User: The target is a surface-adhesin E family protein from Acinetobacter, possibly one domain of it.
Target sequence: MKILLFSLGLMSISTVTVAQTVTVAQEWQLIAEDAYHQISLNTQTVASIQREEQNLLKVWTNWQVYTEQGPQDQLRGDFTMVMYYINCQSQTIAESSRTSYFANGLQRSSKASTWHDLRPVAENSLAAQIIKIACQAQQMN
Starting binder, a 93-residue minibinder: DEEVAEIEALLDQFLRPMDELADALEEVFEEEDEDDEDQEDKIELLKNVGQVTYQNFVDRVPDYRDLAAVAAAIRAKIEQLEEELELYRARRQ

Folding the sequences together gives this model.
């Protein structure tokens, strides 16, 4: 499907766009910032799984560069999707995978999978905030 | 007319990767030998990427009110991914 044809039809579709923008914003909650990233968590896809007799949460986060230049030659808007496993009872977390993208959604890196060793986190750390929000989102579900 | 060409270039920048994302989703569903948890994770990843890419597009073109077709196309791809994920989960049960 050619992009040029979409441009010619824009006037007939304008009113639909406003309603759909709200839905995407409701799924992603900005939870923190670091030196280069705004970190958001998808509150609508927090899912419980059972692994090795533990009830874990699977949580997706988005790490989006907000500075003009980020690490590894990233630019503003480039983002990394990171999936975590979280144990809300023990307050432990493990990064399971990460994949980086250009701002337009083209994949920037191969998926890097990490080991699933759940570890406690420092008080007031970014990881502690991720656990807090994810476990709260589960309860509100 | 220069404005139209700029809008068309912006549309190409965002819609082409969204078509590639949809193709990647189709490839995931065609992989029959993968672990069910791994396949579900791939589908969720692609849906999340589509959502973030859509938001990046909306954030970068606040002054172009006539880009509803692009936004609708990106949203439709996201909805397609959501529907495919729901069907996949239903078949696993």
Every structure and every binding outcome here is computed, and none has been measured. With the starting binder as the baseline, take R75H. Arg75, on the binder's helix 3, packs against the target's Gln20. What does histidine do there?

Reply: The predicted effect is neutral, so the baseline stays as it was. His75 still packs against Gln20 and adds a hydrogen bond to it. Both side chains are polar and suit glutamine, which may be why little changes.

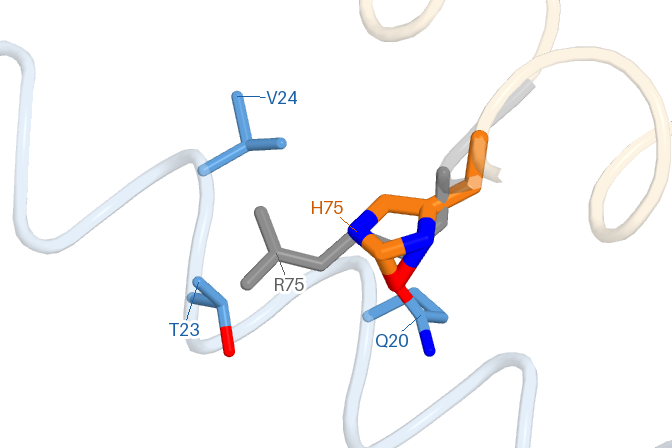
R75H in close-up near the target's Gln20, Thr23 and Val24, with the old side chain gray, the new one orange and the target's residues blue. Only one of the repeated predictions is pictured each time, with dashes for its possible hydrogen bonds; a bond that most other predictions lack is treated as absent in the text.

User: And D12F/R75H on that baseline? Asp12, on helix 1, has no steady target contact, and Arg75 packs on Gln20.

Reply: This mutant is predicted to bind about as well as the baseline, which is kept. Phe12 finds no steady partner on the target, and this time His75 doesn't either. An aromatic ring probably adds little where it has nothing to pack against.

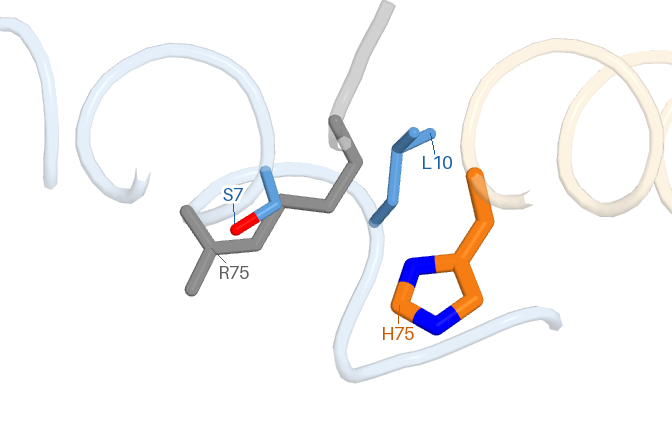
R75H in the D12F/R75H mutant, near the target's Ser7 and Leu10.

User: Next, Q13D/D38E/A71E. Gln13 on helix 1 hydrogen-bonds through its backbone to Asn104, Asp38 on helix 2 forms a salt bridge with Lys111, and Ala71 on helix 3 packs against Thr17. What happens when all three change?

Reply: The triple mutant is a better predicted binder and becomes the new baseline. Asp13 both hydrogen-bonds to Asn104 and packs against it. Glu38 loses the salt bridge, and Glu71 has no steady contact. Asp13 may help, being small and polar beside a polar asparagine, but the three edits were never separated, so none can take the credit.

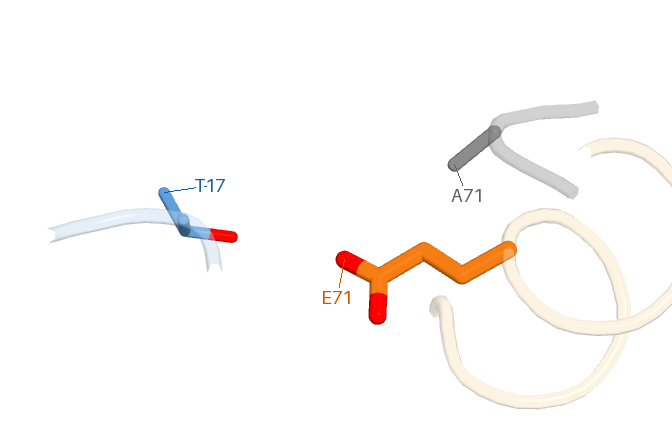
A71E in the Q13D/D38E/A71E mutant, near the target's Thr17.

User: On this new baseline, V49A. Val49 sits on helix 2 and packs against Phe79 and Tyr101. What does trimming it do?

Reply: The predicted effect is neutral, and valine stays. Ala49 keeps Tyr101 but loses Phe79, as its smaller side chain would suggest. Nearby, Leu45 gains packing on Thr99 while Glu44 loses its salt bridge with Lys58. The neighbors may make up for the lost bulk.

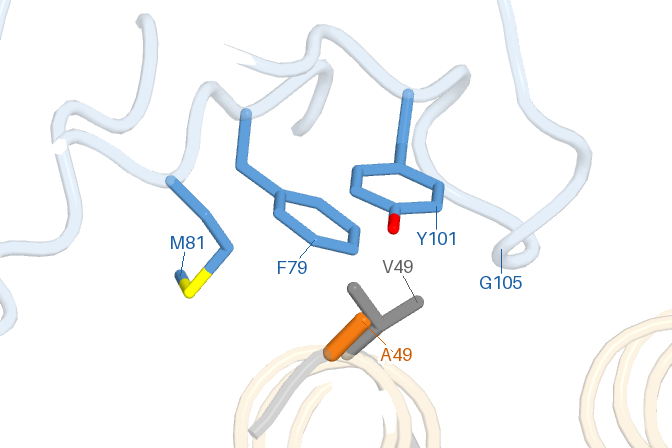
V49A, with the target's Phe79, Met81, Tyr101 and Gly105.

User: What about N56K? Near the end of helix 2, the Asn56 side chain hydrogen-bonds to Gln64 and to the backbone of Gly77 and Ala103.

Reply: No real change is predicted, and asparagine is retained. Lys56 keeps the bonds to the backbone of Gly77 and Ala103, but packs on Gln64 and Phe79 instead of hydrogen-bonding to Gln64. Both side chains can hydrogen-bond, which plausibly preserves the essentials.

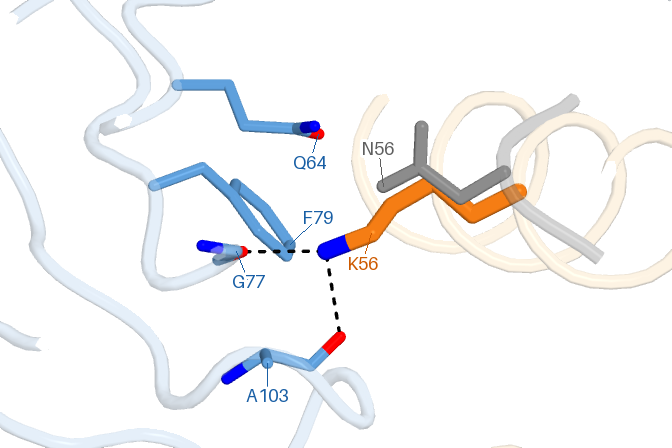
N56K, with the target's Gln64, Gly77, Phe79 and Ala103.

User: Then E82N, on helix 3. Glu82 has no steady target contact in this baseline.

Reply: The mutant and the baseline are predicted to bind about equally well, so Glu82 stays. Asn82 makes no steady contact either. With nothing gripped before or after, losing the negative charge seems to matter little here.

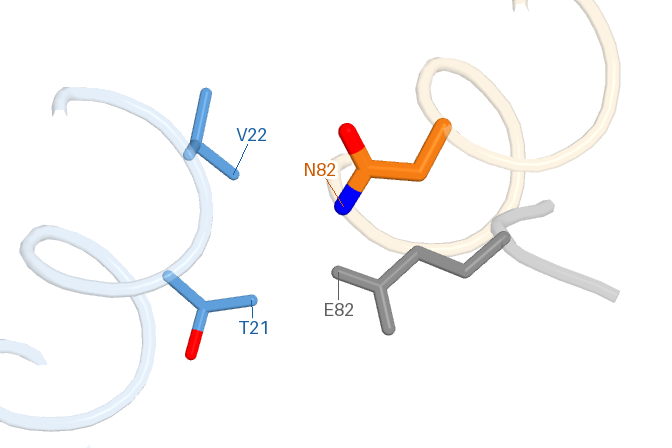
E82N, with the target's Thr21 and Val22.

User: Now P17G. Pro17, on helix 1, packs against Asn104, Gly105 and Leu106. What if its side chain goes?

Reply: The predicted effect is positive, and P17G joins the baseline. Gly17, with no side chain, only grazes Asn104 and Leu106. Elsewhere, Asp23 gains a salt bridge with the target's Lys2. Contacts at position 17 are weaker, so they don't explain the gain.

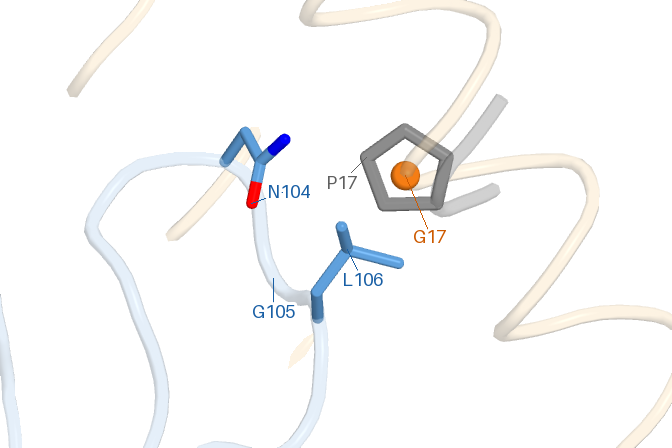
P17G, with the target's Asn104, Gly105 and Leu106.

User: With Gly17 in place, Glu82 lightly touches Ile3 and Ser7. How does E82R fare?

Reply: It makes no clear difference to predicted binding, and the baseline is unchanged. Arg82 has no steady contact, and the Asp23 salt bridge with Lys2 disappears. The old contacts were slight, so even reversing the charge appears tolerable in this baseline.

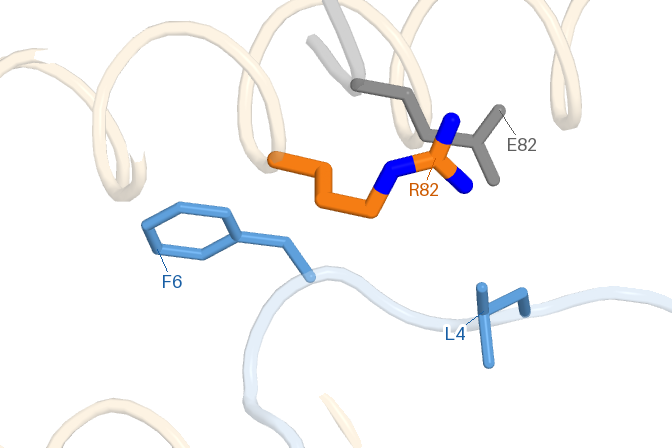
E82R, with the target's Leu4 and Phe6.

User: Consider R16E/N48L. Arg16 on helix 1 lightly touches Leu106. Asn48 on helix 2 packs against Trp28 and hydrogen-bonds to Asn42.

Reply: The predicted effect is neutral, and neither edit is kept. Glu16 packs on Leu106. Leu48 gives up the hydrogen bond to Asn42 but packs on Trp28, Trp60 and Met81. Greasy contact may be offsetting the lost polar one, while Asp23 again loses Lys2.

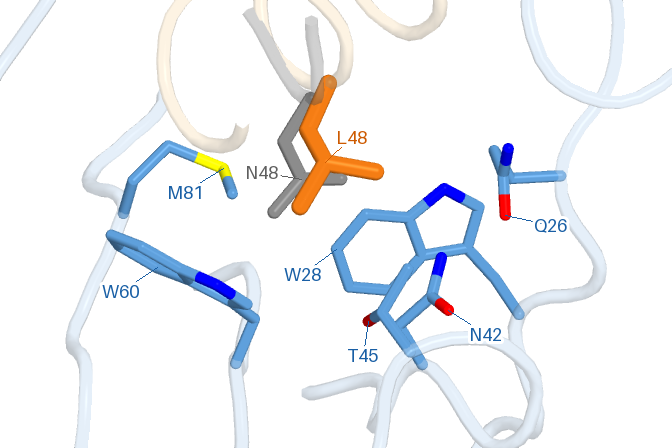
N48L in the R16E/N48L mutant, with the target's Gln26, Trp28, Asn42, Thr45, Trp60 and Met81.

User: What does R16E do alone, given Arg16's light touch on Leu106?

Reply: Predicted binding is again about level, and Arg16 stays. Glu16 packs on Leu106, but contacts from Met18 to Phe6, Ala22 to Lys2 and Asp23 to Lys2 are lost. The local gain and the losses nearby may cancel.

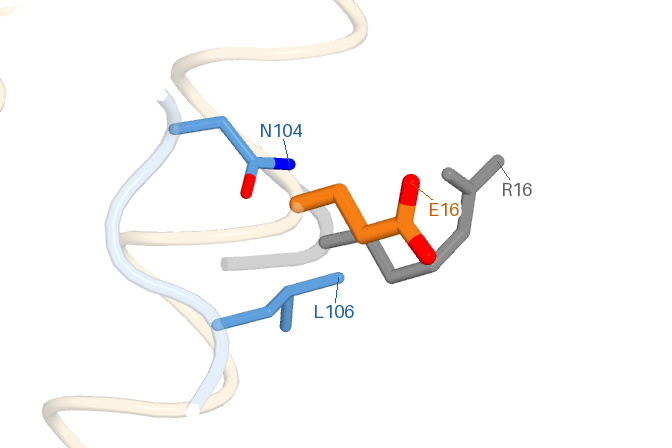
R16E, with the target's Asn104 and Leu106.

User: And N48L alone, replacing the asparagine that packs on Trp28 and hydrogen-bonds to Asn42?

Reply: Alone, it is neither a better nor a poorer predicted binder, so the baseline keeps Asn48. Leu48 packs on Trp28, Trp60 and Met81 as before. The wider greasy contact probably balances the lost hydrogen bond.

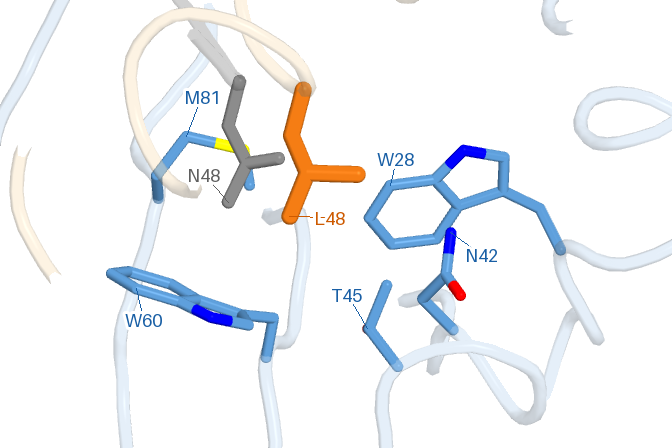
N48L on its own, with the target's Trp28, Asn42, Thr45, Trp60 and Met81.

User: Pair it with a change at the first residue: D1S/N48L. Asp1 lies in a loop with no steady target contact, and Asn48 has the contacts just described.

Reply: This pair is a better predicted binder, and both edits enter the baseline. Leu48 makes the same three greasy contacts, while Ser1 touches nothing steadily. Since N48L alone is neutral, the gain may need D1S or the combination, but D1S was not tried alone and the contacts don't show how it would help.

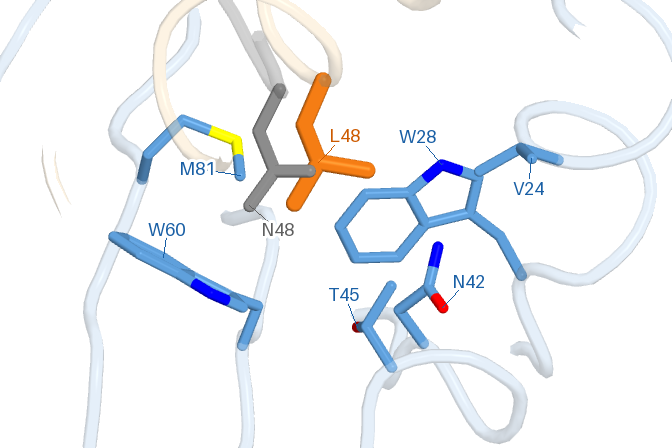
N48L in the D1S/N48L mutant, with the target's Val24, Trp28, Asn42, Thr45, Trp60 and Met81.

User: From that baseline, V52I. Val52, on helix 2, packs against Trp28 and Phe79.

Reply: The predicted effect is neutral, and valine remains. Ile52 keeps both contacts and adds Asn62, as a slightly larger side chain might. The extra reach brings no predicted benefit.

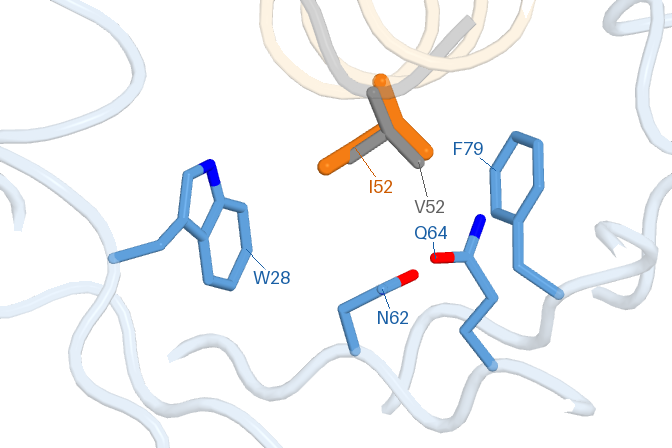
V52I, with the target's Trp28, Asn62, Gln64 and Phe79.

User: How about V52I/E82Q? Val52 packs on Trp28 and Phe79, and in this baseline Glu82 packs against Thr17.

Reply: The double mutant is a far poorer predicted binder and is dropped. Ile52 again packs on Trp28, Asn62 and Phe79, but Gln82 has no steady contact. V52I alone is neutral, so suspicion falls on E82Q or the pairing. Losing the negative charge and the Thr17 contact may contribute, though that looks small for so large a drop.

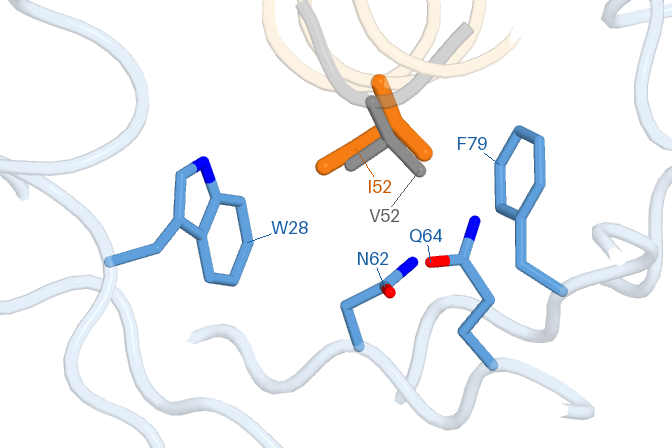
V52I in the V52I/E82Q mutant, with the target's Trp28, Asn62, Gln64 and Phe79.

User: And F14Y/V52I? Phe14 on helix 1 only brushes Asn104, while Val52 packs on Trp28 and Phe79.

Reply: The predicted effect is strongly negative, and the baseline stands. Ile52 makes its usual contacts, but Tyr14 has no steady one, and Asp13 loses its backbone hydrogen bond to Asn104. The added hydroxyl may disturb this stretch of helix 1, but F14Y was never tried alone.

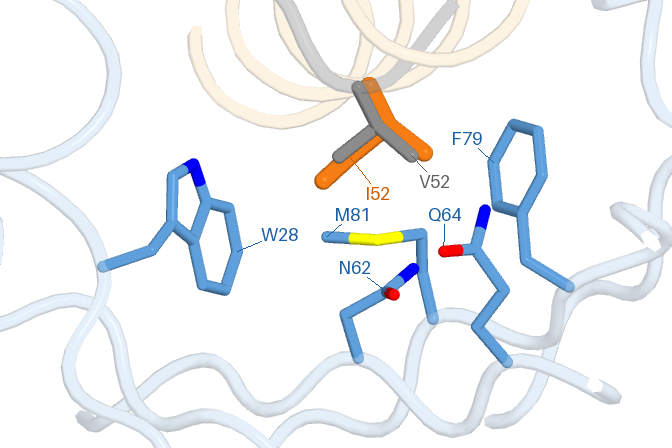
V52I in the F14Y/V52I mutant, with the target's Trp28, Asn62, Gln64, Phe79 and Met81.

User: Now a residue with no steady target contact: I43A, on helix 2.

Reply: This mutant is a far poorer predicted binder, and Ile43 stays. The model can't place it reliably on the target, so new contacts can't be read. Ile43 may support the binder's own greasy core, which the smaller alanine would fill less well.

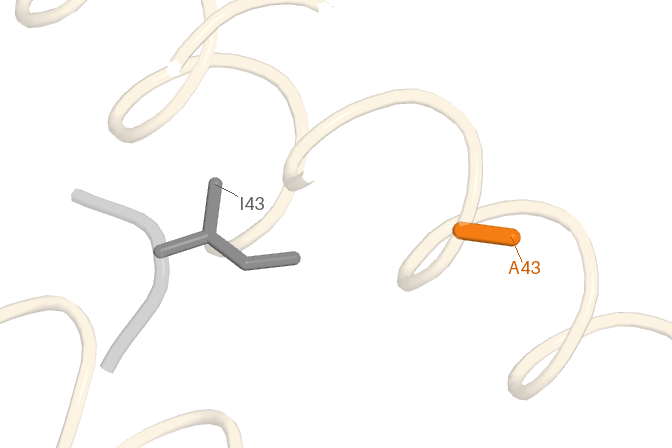
I43A laid onto the earlier design's pose, with no target residue close enough to be drawn.

User: Try E82M, then. Glu82 still packs against Thr17 in the baseline.

Reply: The predicted effect is negative, and glutamate is kept. Met82 loses Thr17 and only skims Ile3. Tyr54 gains packing on Ile13 and Val16, and Leu81 on Phe6, without rescuing the mutant. Swapping a charged side chain for a greasy one may suit this spot poorly.

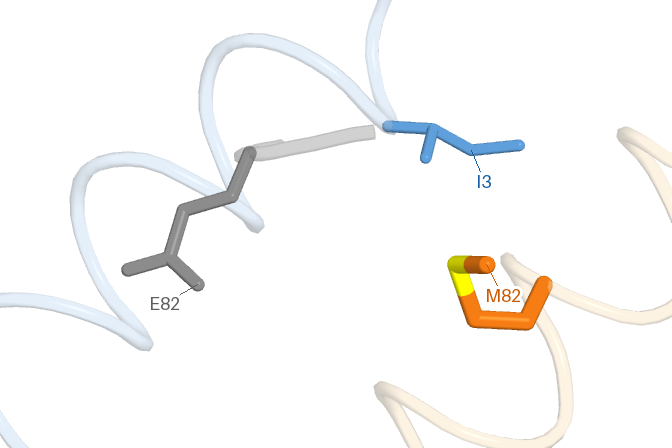
E82M, with the target's Ile3.

User: Which design is best overall, then?

Reply: The D1S/N48L mutant, which also carries Q13D, D38E, A71E and P17G. It is predicted to be a far better binder than the starting design.
Final design: SEEVAEIEALLDDFLRGMDELADALEEVFEEEDEDDEEQEDKIELLKLVGQVTYQNFVDRVPDYRDLAAVEAAIRAKIEQLEEELELYRARRQ

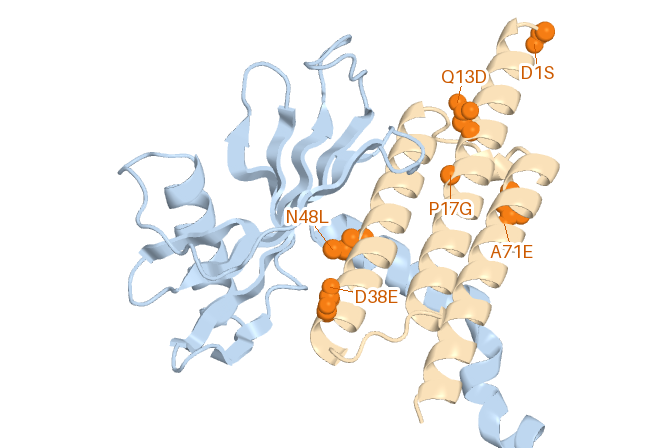
The whole final complex, with the target pale blue, the binder pale orange and the side chains that differ from the start as orange spheres.

User: So what does this target want from a binder?

Reply: The predictions favor a binder whose helix 2 carries most of the interface. Its greasy side chains at 45, 48, 49 and 52 cover the target's Trp28, Trp60, Phe79, Met81 and Tyr101. Size is negotiable at 49 and 52, where alanine and isoleucine are neutral, and leucine at 48 is kept only alongside D1S.

Around that patch, acidic side chains match basic ones: Glu37 pairs with Arg51 and Asp41 with Lys58, though neither position was varied. Position 56 wants a side chain that can hydrogen-bond to the backbone of Gly77 and Ala103, as both asparagine and lysine do. On helix 1, Asp13 meets Asn104, and glycine is favored over proline at 17.

As for what to avoid, the predictions speak against shrinking Ile43, even though it doesn't touch the target. They also favor keeping Glu82 in the final design: methionine is worse there, and glutamine is suspect, though it was tried only with V52I. Asparagine and arginine were neutral at 82, but in earlier baselines where Glu82 did not pack on Thr17. Phe14 is best left alone too, with the same doubt, since F14Y also came only with V52I.